Engineer: The site on the bacterial addiction module toxin RelE mixes hydrophobic side chains with acidic, basic and polar ones. How does an antibody cover the greasy parts without stranding charges away from water?

The target sequence is: MLKIEKGTKYAVVYTKAFLRDFRRLDKSDRYDLQKLHTIIQQLADGEILDASPRHHRLHGDMQGFFECHIQGDWLLVYERREKELILVAQRTGTHSALFG

The starting Fv is: VH: EVQLQESGPSLVKPSQTLSLTCSVTGDSISRPKLSWIRKFPGNKLEYMGYIDDSGDTYYHPSLKSRISITRDTSKNQYYLQLNSVTTEDTATYYCARHNDPYWGQGTSVTVSS VL: DIVLTQSPATLSVTPGDSVSLSCRASQSVELFRHWYQQKSHESPRLLIKYLLFRSSGIPSRFSGSGSGTDFTLSINSVETEDFGMYFCQQDYVDPWTFGGGTKLEIK

Structure prediction before any mutation:
């Protein structure tokens, strides 16, 4: 895991899987990765994106994780660990790339 | 392969307007932002501003009163206009797509009487 | 504005040495940290994007790392073609900014 955030309510941690996903999106040249960052920053500041129908609690093996939409079919899968005050960026990409 | 080429005058007198063109050739449409960057004598780099694929612009606050970035999508060209130049605007000017591996070759502009 | 402070200003090395160039941001810029190389009479060339990822065609001797507000460009076994200027850059918030540069020169 990579932890590089300071100065937000939650410190941001990036999993190895997230970093691979991020690299894949960057290589495709179809995604504005600053939009992903904006959402991660909002979550790390403690903002709740629950006013959007695209902010969903995940189930099964991913219970305790959430997904939210960055743009169109582009998702972020994340977890906020309240005891540790960390935001874990778990995965990112299209629904089919993540769950298919 | 995308290529960028800056063009325009190499000498501009103080108080005049500097006008530069960035011509983009090649087969890539995925980068959403085109930036103008300048390198001053002494190796300092400054982002001047950018224009995105919607035509929306961002300008560096120190330049906002005198800068304009525009584009002509039919010619695949981007334009920089910098009004009321002074000798402090002497620099090499580059255009670059956001996070593109290579920038344009740059064009040297001197502002002098 | 986010200030990027590069150190050292000049780094003199012999080819084959391994080196690290440092950049410190005045606040966190997350993954939005990049490294550029500029050789004499050339345009800047993107080396490392998003803290960690080599740009296309960049040799594996270049790598990026960082934590907190600090980030580093590492060059394993410097080659003669590597001498020149190196700039860190952030595109986290407007205005996007560059560091002041580190000159890598032959000893």
């Amino acid at each position: 895991m990579l932890k590089i955030e300071k100065g937000t309510k939650y410190a941001v941690v990036y999993t190895k899987a997230f970093l691979r996903d991020f690299r894949r999106l960057d290589k495709s040249d179809r995604y504005d990765l600053q939009k992903l960052h904006t959402i991660i920053q909002q979550l790390a500041d403690g903002e709740i994106l629950d006013a959007s129908p695209r902010h969903h609690r995940l189930h099964g093996d991913m219970q305790g994780f959430f997904e939210c939409h960055i743009q169109g079919d582009w998702l972020l899968v994340y977890e906020r660990r309240e005891k540790e005050l960390i935001l874990v960026a778990q995965r990112t990409g299209t629904h089919s790339a993540l769950f298919g | 392969e995308v290529q960028l080429q800056e063009s325009g005058p190499s000498l501009v007198k103080p108080s005049q307007t500097l006008s530069l063109t960035c011509s983009v050739t090649g087969d890539s449409i995925s980068r959403p932002k085109l930036s103008w960057i300048r390198k001053f004598p002494g190796n300092k780099l400054e982002y001047m501003g950018y224009i995105d694929d919607s035509g929306d612009t961002y300008y560096h606050p120190s330049l906002k009163s005198r800068i304009s970035i525009t584009r002509d999508t039919s010619k695949n060209q981007y334009y920089l206009q910098l009004n009321s130049v002074t000798t402090e605007d002497t620099a090499t000017y580059y255009c670059a797509r956001h996070n593109d591996p290579y920038w344009g070759q740059g064009t040297s502009v001197t502002v002098s009487s | 504005d986010i200030v990027l402070t590069q150190s050292p200003a000049t780094l003199s090395v012999t080819p084959g040495d391994s080196v690290s160039l440092s950049c410190r941001a005045s606040q966190s810029v997350e993954l939005f940290r990049h490294w550029y190389q500029q050789k004499s009479h050339e345009s800047p060339r993107l080396l490392i994007k998003y803290l960690l990822f080599r740009s296309s065609g960049i040799p594996s001797r270049f790598s990026g790392s960082g934590s907190g507000t600090d980030f580093t460009l590492s060059i394993n076994s410097v080659e003669t073609e590597d001498f020149g200027m190196y700039f860190c850059q952030q595109d986290y918030v407007d205005p996007w900014t560059f560091g002041g540069g580190t000159k890598l020169e032959i000893k």

Analyst: All structures and binding effects here are computed estimates that only experiments could confirm. Numbering runs sequentially along each chain. Antibody residues are labelled heavy or light, and the rest belong to RelE.

Engineer: What happens with light glutamate 30 to glutamine and light phenylalanine 53 to arginine? The glutamate hydrogen-bonds to Tyr14, and the phenylalanine rests against Phe22 and Arg23.

Analyst: This mutant ranks worse than the start, which remains the working design. Its placement is uncertain, so contacts cannot explain why.

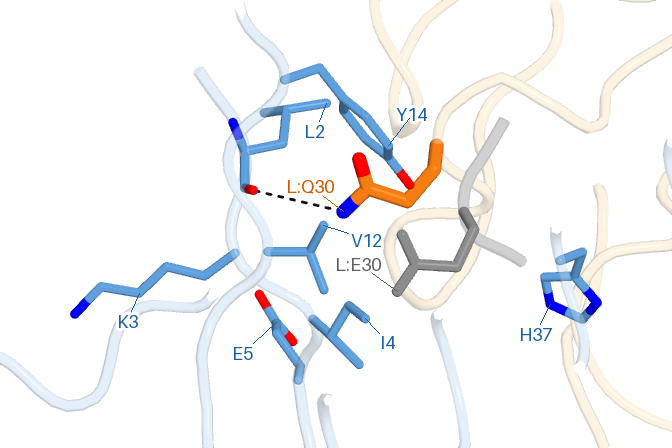
Light glutamate 30 to glutamine, with the old side chain gray, the new one orange, and target residues including Val12, Tyr14 and His37 blue. The close-ups each come from a single predicted structure, whose polar contacts are dashed; some don't hold up in repeat predictions, and the text doesn't count them.

Engineer: And heavy arginine 31 to glycine with light leucine 52 to asparagine? The arginine forms a salt bridge with Asp29, and the leucine touches Leu19.

Analyst: The calculation disfavors the pair. No reliable pose emerges, though losing either the charge or the hydrophobic contact could be responsible.

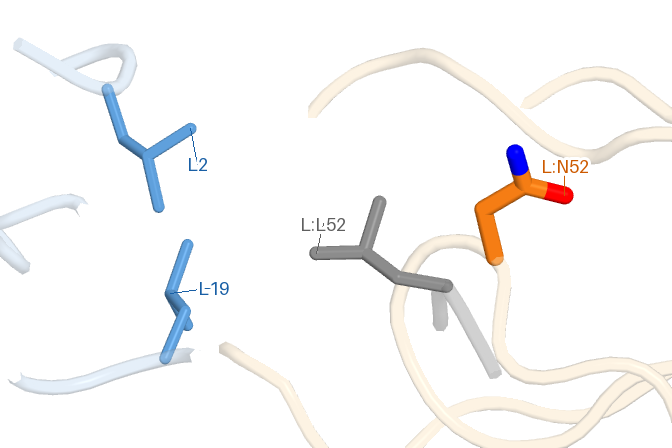
Light leucine 52 to asparagine, with target Leu2 and Leu19.

Engineer: Take light lysine 49 to asparagine and light tyrosine 50 to methionine. The framework lysine pairs with Asp26, while the CDR-L2 tyrosine lies against Phe22, Asp26 and Leu33.

Analyst: This is expected to be a weaker binder. Its geometry is unresolved, so a need for the charge or the ring is only a guess.

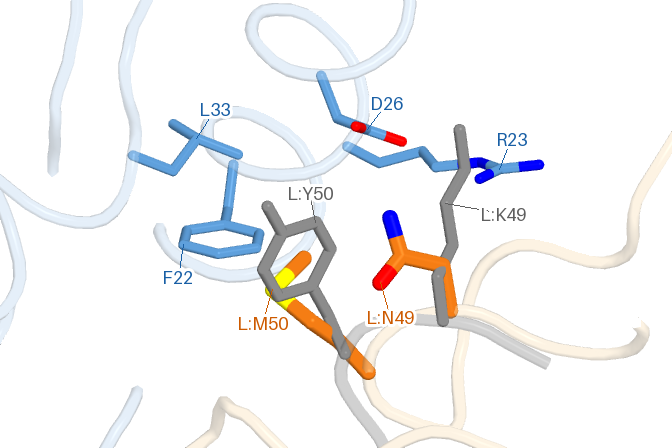
Light lysine 49 to asparagine and tyrosine 50 to methionine, overlaid on the earlier pose beside target Phe22, Asp26 and Leu33.

Engineer: Suppose light lysine 49 to asparagine comes instead with light arginine 54 to valine, where the arginine has no steady contact?

Analyst: The predicted effect is again negative, without a dependable pose. The shared mutation suggests that the Asp26 salt bridge matters, but neither mutant isolates it.

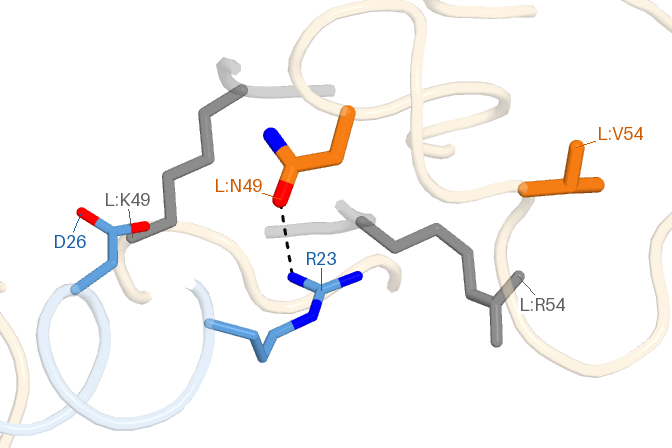
Light lysine 49 to asparagine and arginine 54 to valine, with target Arg23 and Asp26.

Engineer: What about light phenylalanine 32 to asparagine and light leucine 52 to glutamine? That CDR-L1 ring covers Leu33, Gln34 and His37, and the leucine meets Leu19.

Analyst: It is far inferior by the score. The antibody cannot be placed reliably, but polar amides plausibly make poor substitutes for hydrophobic packing against these helical residues.

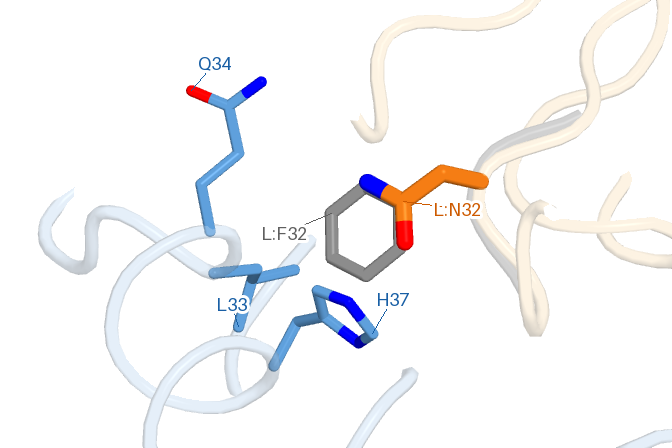
Light phenylalanine 32 to asparagine, overlaid on the earlier pose beside target Leu33, Gln34 and His37.

Engineer: Consider light phenylalanine 32 to isoleucine with light tyrosine 92 to tryptophan. The tyrosine contacts His37 and hydrogen-bonds to Gln41.

Analyst: That ranks worse, so the start is still the working design. The new contacts are uncertain, though shape may matter as well as hydrophobicity.

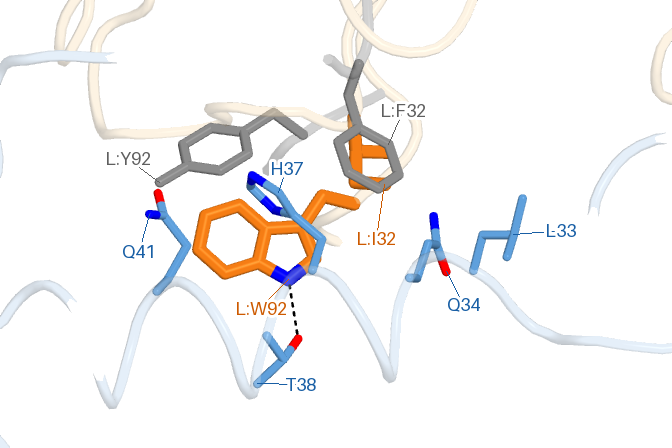
Light phenylalanine 32 to isoleucine and tyrosine 92 to tryptophan, with target Leu33, His37 and Gln41.

Engineer: How do heavy proline 32 to arginine and heavy aspartate 53 to serine fare? The proline grazes target Asp32, and the aspartate has no stable partner.

Analyst: The calculation favors them, and both enter the working design. Heavy Arg32, in CDR-H1, lies against Asp29 and forms a salt bridge, while heavy Ser53 stays unengaged. Charge pairing may outweigh two apparent costs: heavy Ser30 loses its hydrogen bond to the Asp29 backbone, and heavy Asp100 now sits near that like charge.

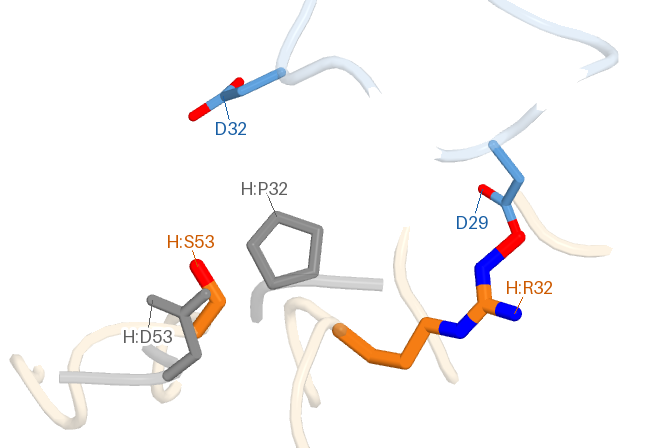
Heavy proline 32 to arginine and aspartate 53 to serine, with target Asp29 and Asp32.

Engineer: What of light glutamate 30 to phenylalanine with light aspartate 94 to serine? The glutamate bonds to Tyr14, and the aspartate holds nothing steadily.

Analyst: This mutant ranks far better and becomes the working design. Light Phe30 gives up the hydrogen bond to settle against Val12, His37 and Gln41, while light Ser94 makes no lasting contact. Heavy Asp100 also no longer crowds Asp29. A ring spanning strand and helix is a likely benefit, though removing negative charge may contribute.

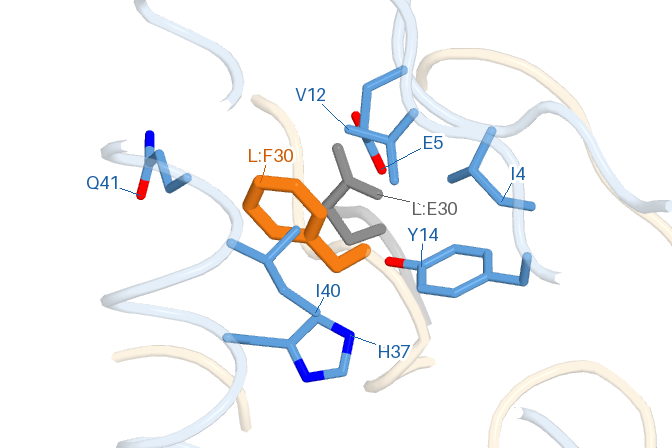
Light glutamate 30 to phenylalanine, with target Val12, Tyr14, His37 and Gln41.

Engineer: And heavy aspartate 100 to arginine with light tyrosine 92 to leucine? The aspartate lacks a steady partner, and the tyrosine still meets His37 and Gln41.

Analyst: The predicted effect is positive, and both are kept. Heavy Arg100, in CDR-H3, hydrogen-bonds to the Lys27 backbone and leans on Asp29, which gains a salt bridge from heavy Arg97. Light Leu92 retains His37 but loses the Gln41 bond. The charge reversal probably suits this acidic loop, although its share cannot be separated.

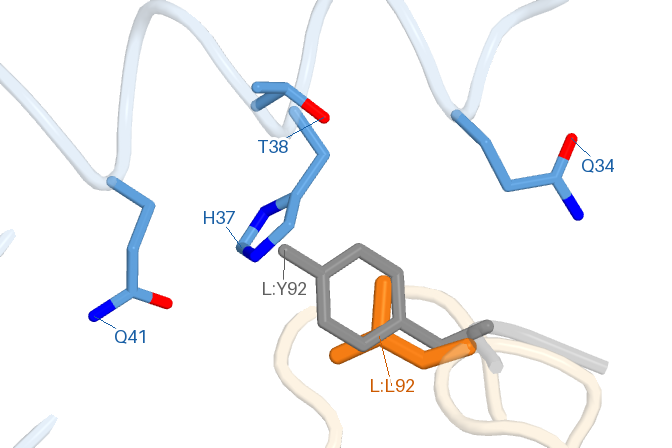
Light tyrosine 92 to leucine, with target His37 and Gln41.

Engineer: Now take light serine 28 to glycine and light phenylalanine 30 to leucine. The serine hydrogen-bonds to Glu5, and the ring currently touches Glu5, Val12, His37 and Gln41.

Analyst: A much weaker binder is expected, so neither is kept. The glycine only brushes Glu5, and the leucine reaches just His37. Light Phe53 loses Phe22, although light Leu52 picks up Leu2. The smaller residues seem to loosen the hold on the strands.

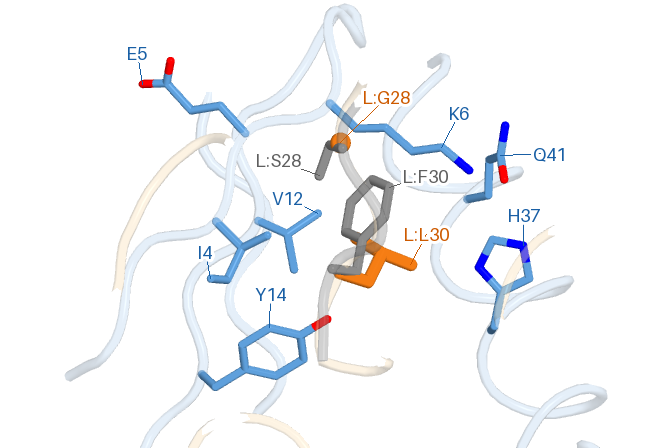
Light serine 28 to glycine and phenylalanine 30 to leucine, with target Glu5, Val12 and His37.

Engineer: What follows from heavy aspartate 56 to asparagine and light tryptophan 96 to aspartate? The former has no regular contact, and the latter skims Gln34.

Analyst: The ranking is essentially unchanged, and the working design stays. Neither new residue engages RelE. Heavy Arg100 gains a salt bridge to Asp29 while heavy Lys33 loses Asp32 and Gln34, changes that may cancel.

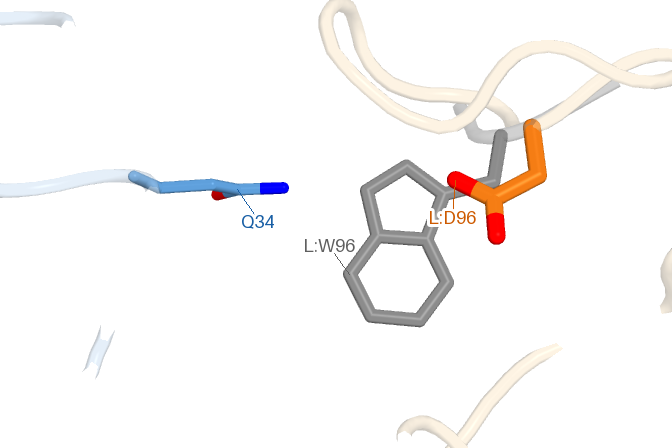
Light tryptophan 96 to aspartate, with target Gln34.

Engineer: How about light tyrosine 50 to tryptophan and light arginine 54 to tyrosine? The tyrosine sits against Phe22, Asp26 and Leu33, and the arginine's backbone now bonds to Arg23.

Analyst: The pair is inferior by the score and is dropped. Light Trp50 touches Phe22 and Arg23, while light Tyr54 bonds to Asp26 and contacts Lys27. Light Leu51 gains Leu19 and the light Gly68 backbone bonds to Glu5, but light Phe53 loses Leu19 and Phe22. The new rings may disturb packing that the added contacts cannot replace.

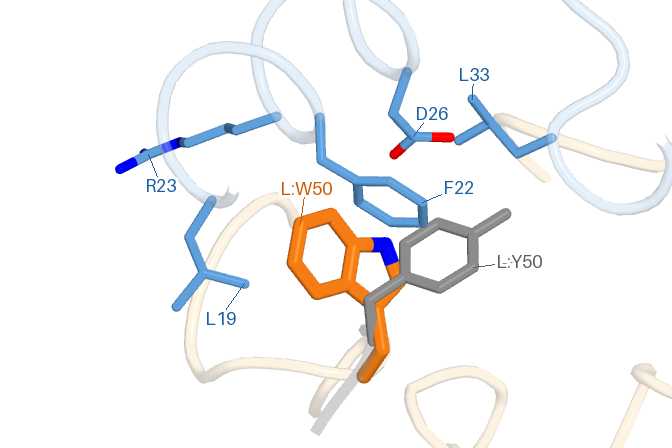
Light tyrosine 50 to tryptophan, with target Phe22, Arg23, Asp26 and Leu33.

Engineer: Consider heavy arginine 32 to tyrosine with light phenylalanine 30 to leucine. The arginine holds the side chain and backbone of Asp29, and the ring spans Glu5, Val12, His37 and Gln41.

Analyst: The calculation strongly disfavors this mutant. The tyrosine scarcely reaches Asp29, the leucine misses Gln41, and heavy Arg100 loses its Lys27 bond. Both mutants with light Leu30 fall steeply, suggesting that the ring matters, though the lost salt bridge may also count here.

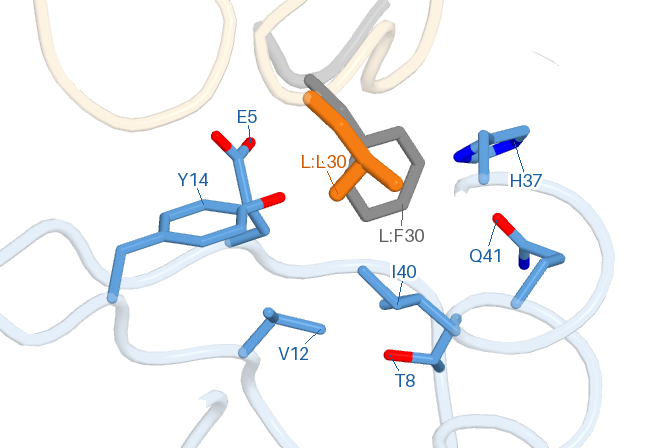
Light phenylalanine 30 to leucine, with target Glu5, Val12, His37 and Gln41.

Engineer: And heavy arginine 100 to serine with light phenylalanine 32 to valine? The arginine meets Lys27 and Asp29, and the ring covers Leu33, Gln34 and His37.

Analyst: It ranks far worse than the working design. The serine has no stable contact, the valine keeps only His37, and light Phe53 leaves Leu19. Both replacements are probably too short.

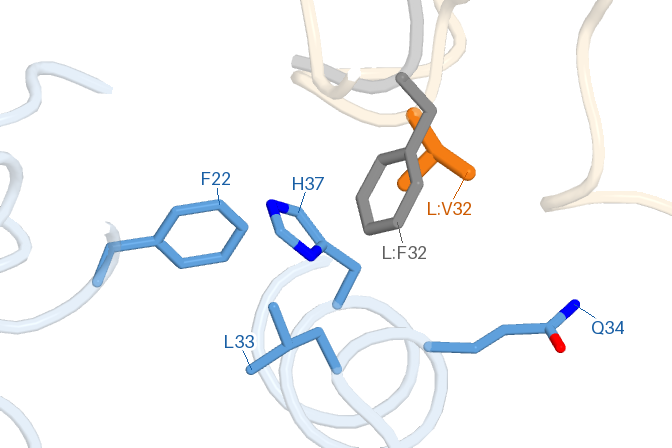
Light phenylalanine 32 to valine, with target Leu33, Gln34 and His37.

Engineer: What about light leucine 51 to phenylalanine and light leucine 92 to tryptophan? The first has no steady contact, and the second touches His37.

Analyst: The predicted effect is negative. The phenylalanine finds no partner, and the tryptophan still meets only His37. Light Phe30 loses Val12 and light Leu52 loses Leu19, so the extra bulk may displace its neighbors.

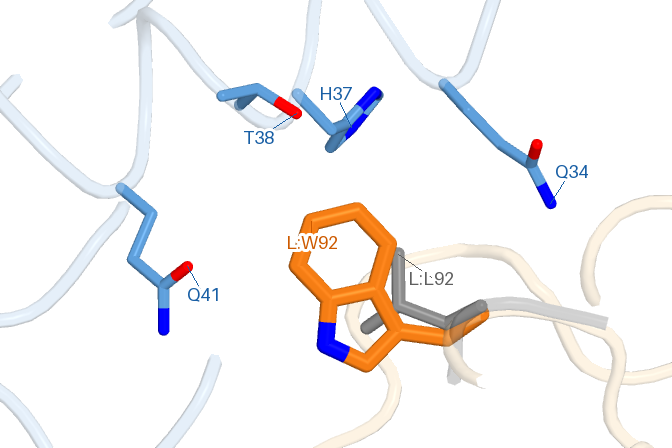
Light leucine 92 to tryptophan, with target His37 and Gln41.

Engineer: Which design comes out best?

Analyst: The working design, carrying heavy Arg32, Ser53 and Arg100 with light Phe30, Leu92 and Ser94. It ranks far better than the start, and its interface is confidently predicted.

Its sequence is: VH: EVQLQESGPSLVKPSQTLSLTCSVTGDSISRRKLSWIRKFPGNKLEYMGYIDSSGDTYYHPSLKSRISITRDTSKNQYYLQLNSVTTEDTATYYCARHNRPYWGQGTSVTVSS VL: DIVLTQSPATLSVTPGDSVSLSCRASQSVFLFRHWYQQKSHESPRLLIKYLLFRSSGIPSRFSGSGSGTDFTLSINSVETEDFGMYFCQQDLVSPWTFGGGTKLEIK

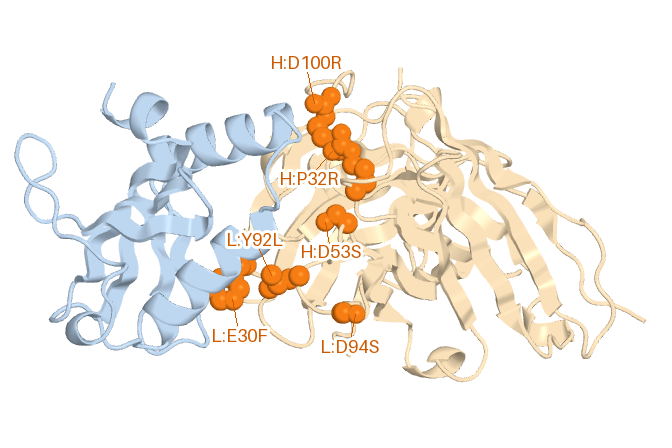
The whole final complex, with the target pale blue, the antibody pale orange, and side chains that differ from the start as orange spheres.

Engineer: So what does this target want?

Analyst: The predictions favor phenylalanines at light 30 and 32, covering the surface around Val12, Leu33 and His37, with a compact leucine at light 92. Around Leu19 and Phe22 they favor keeping light Leu31, Tyr50, Leu52 and Phe53, with light Lys49 pairing with Asp26. The acidic loop bearing Asp29 and Asp32 suits positive side chains at heavy 32, 33, 97 and 100.

Because the mutations come in pairs, these individual preferences are inferences. Still, the predictions argue against shrinking the CDR-L1 rings, making the hydrophobic contacts polar, removing the basic partners of Asp26 and Asp29, or putting tryptophan at light 50 or 92.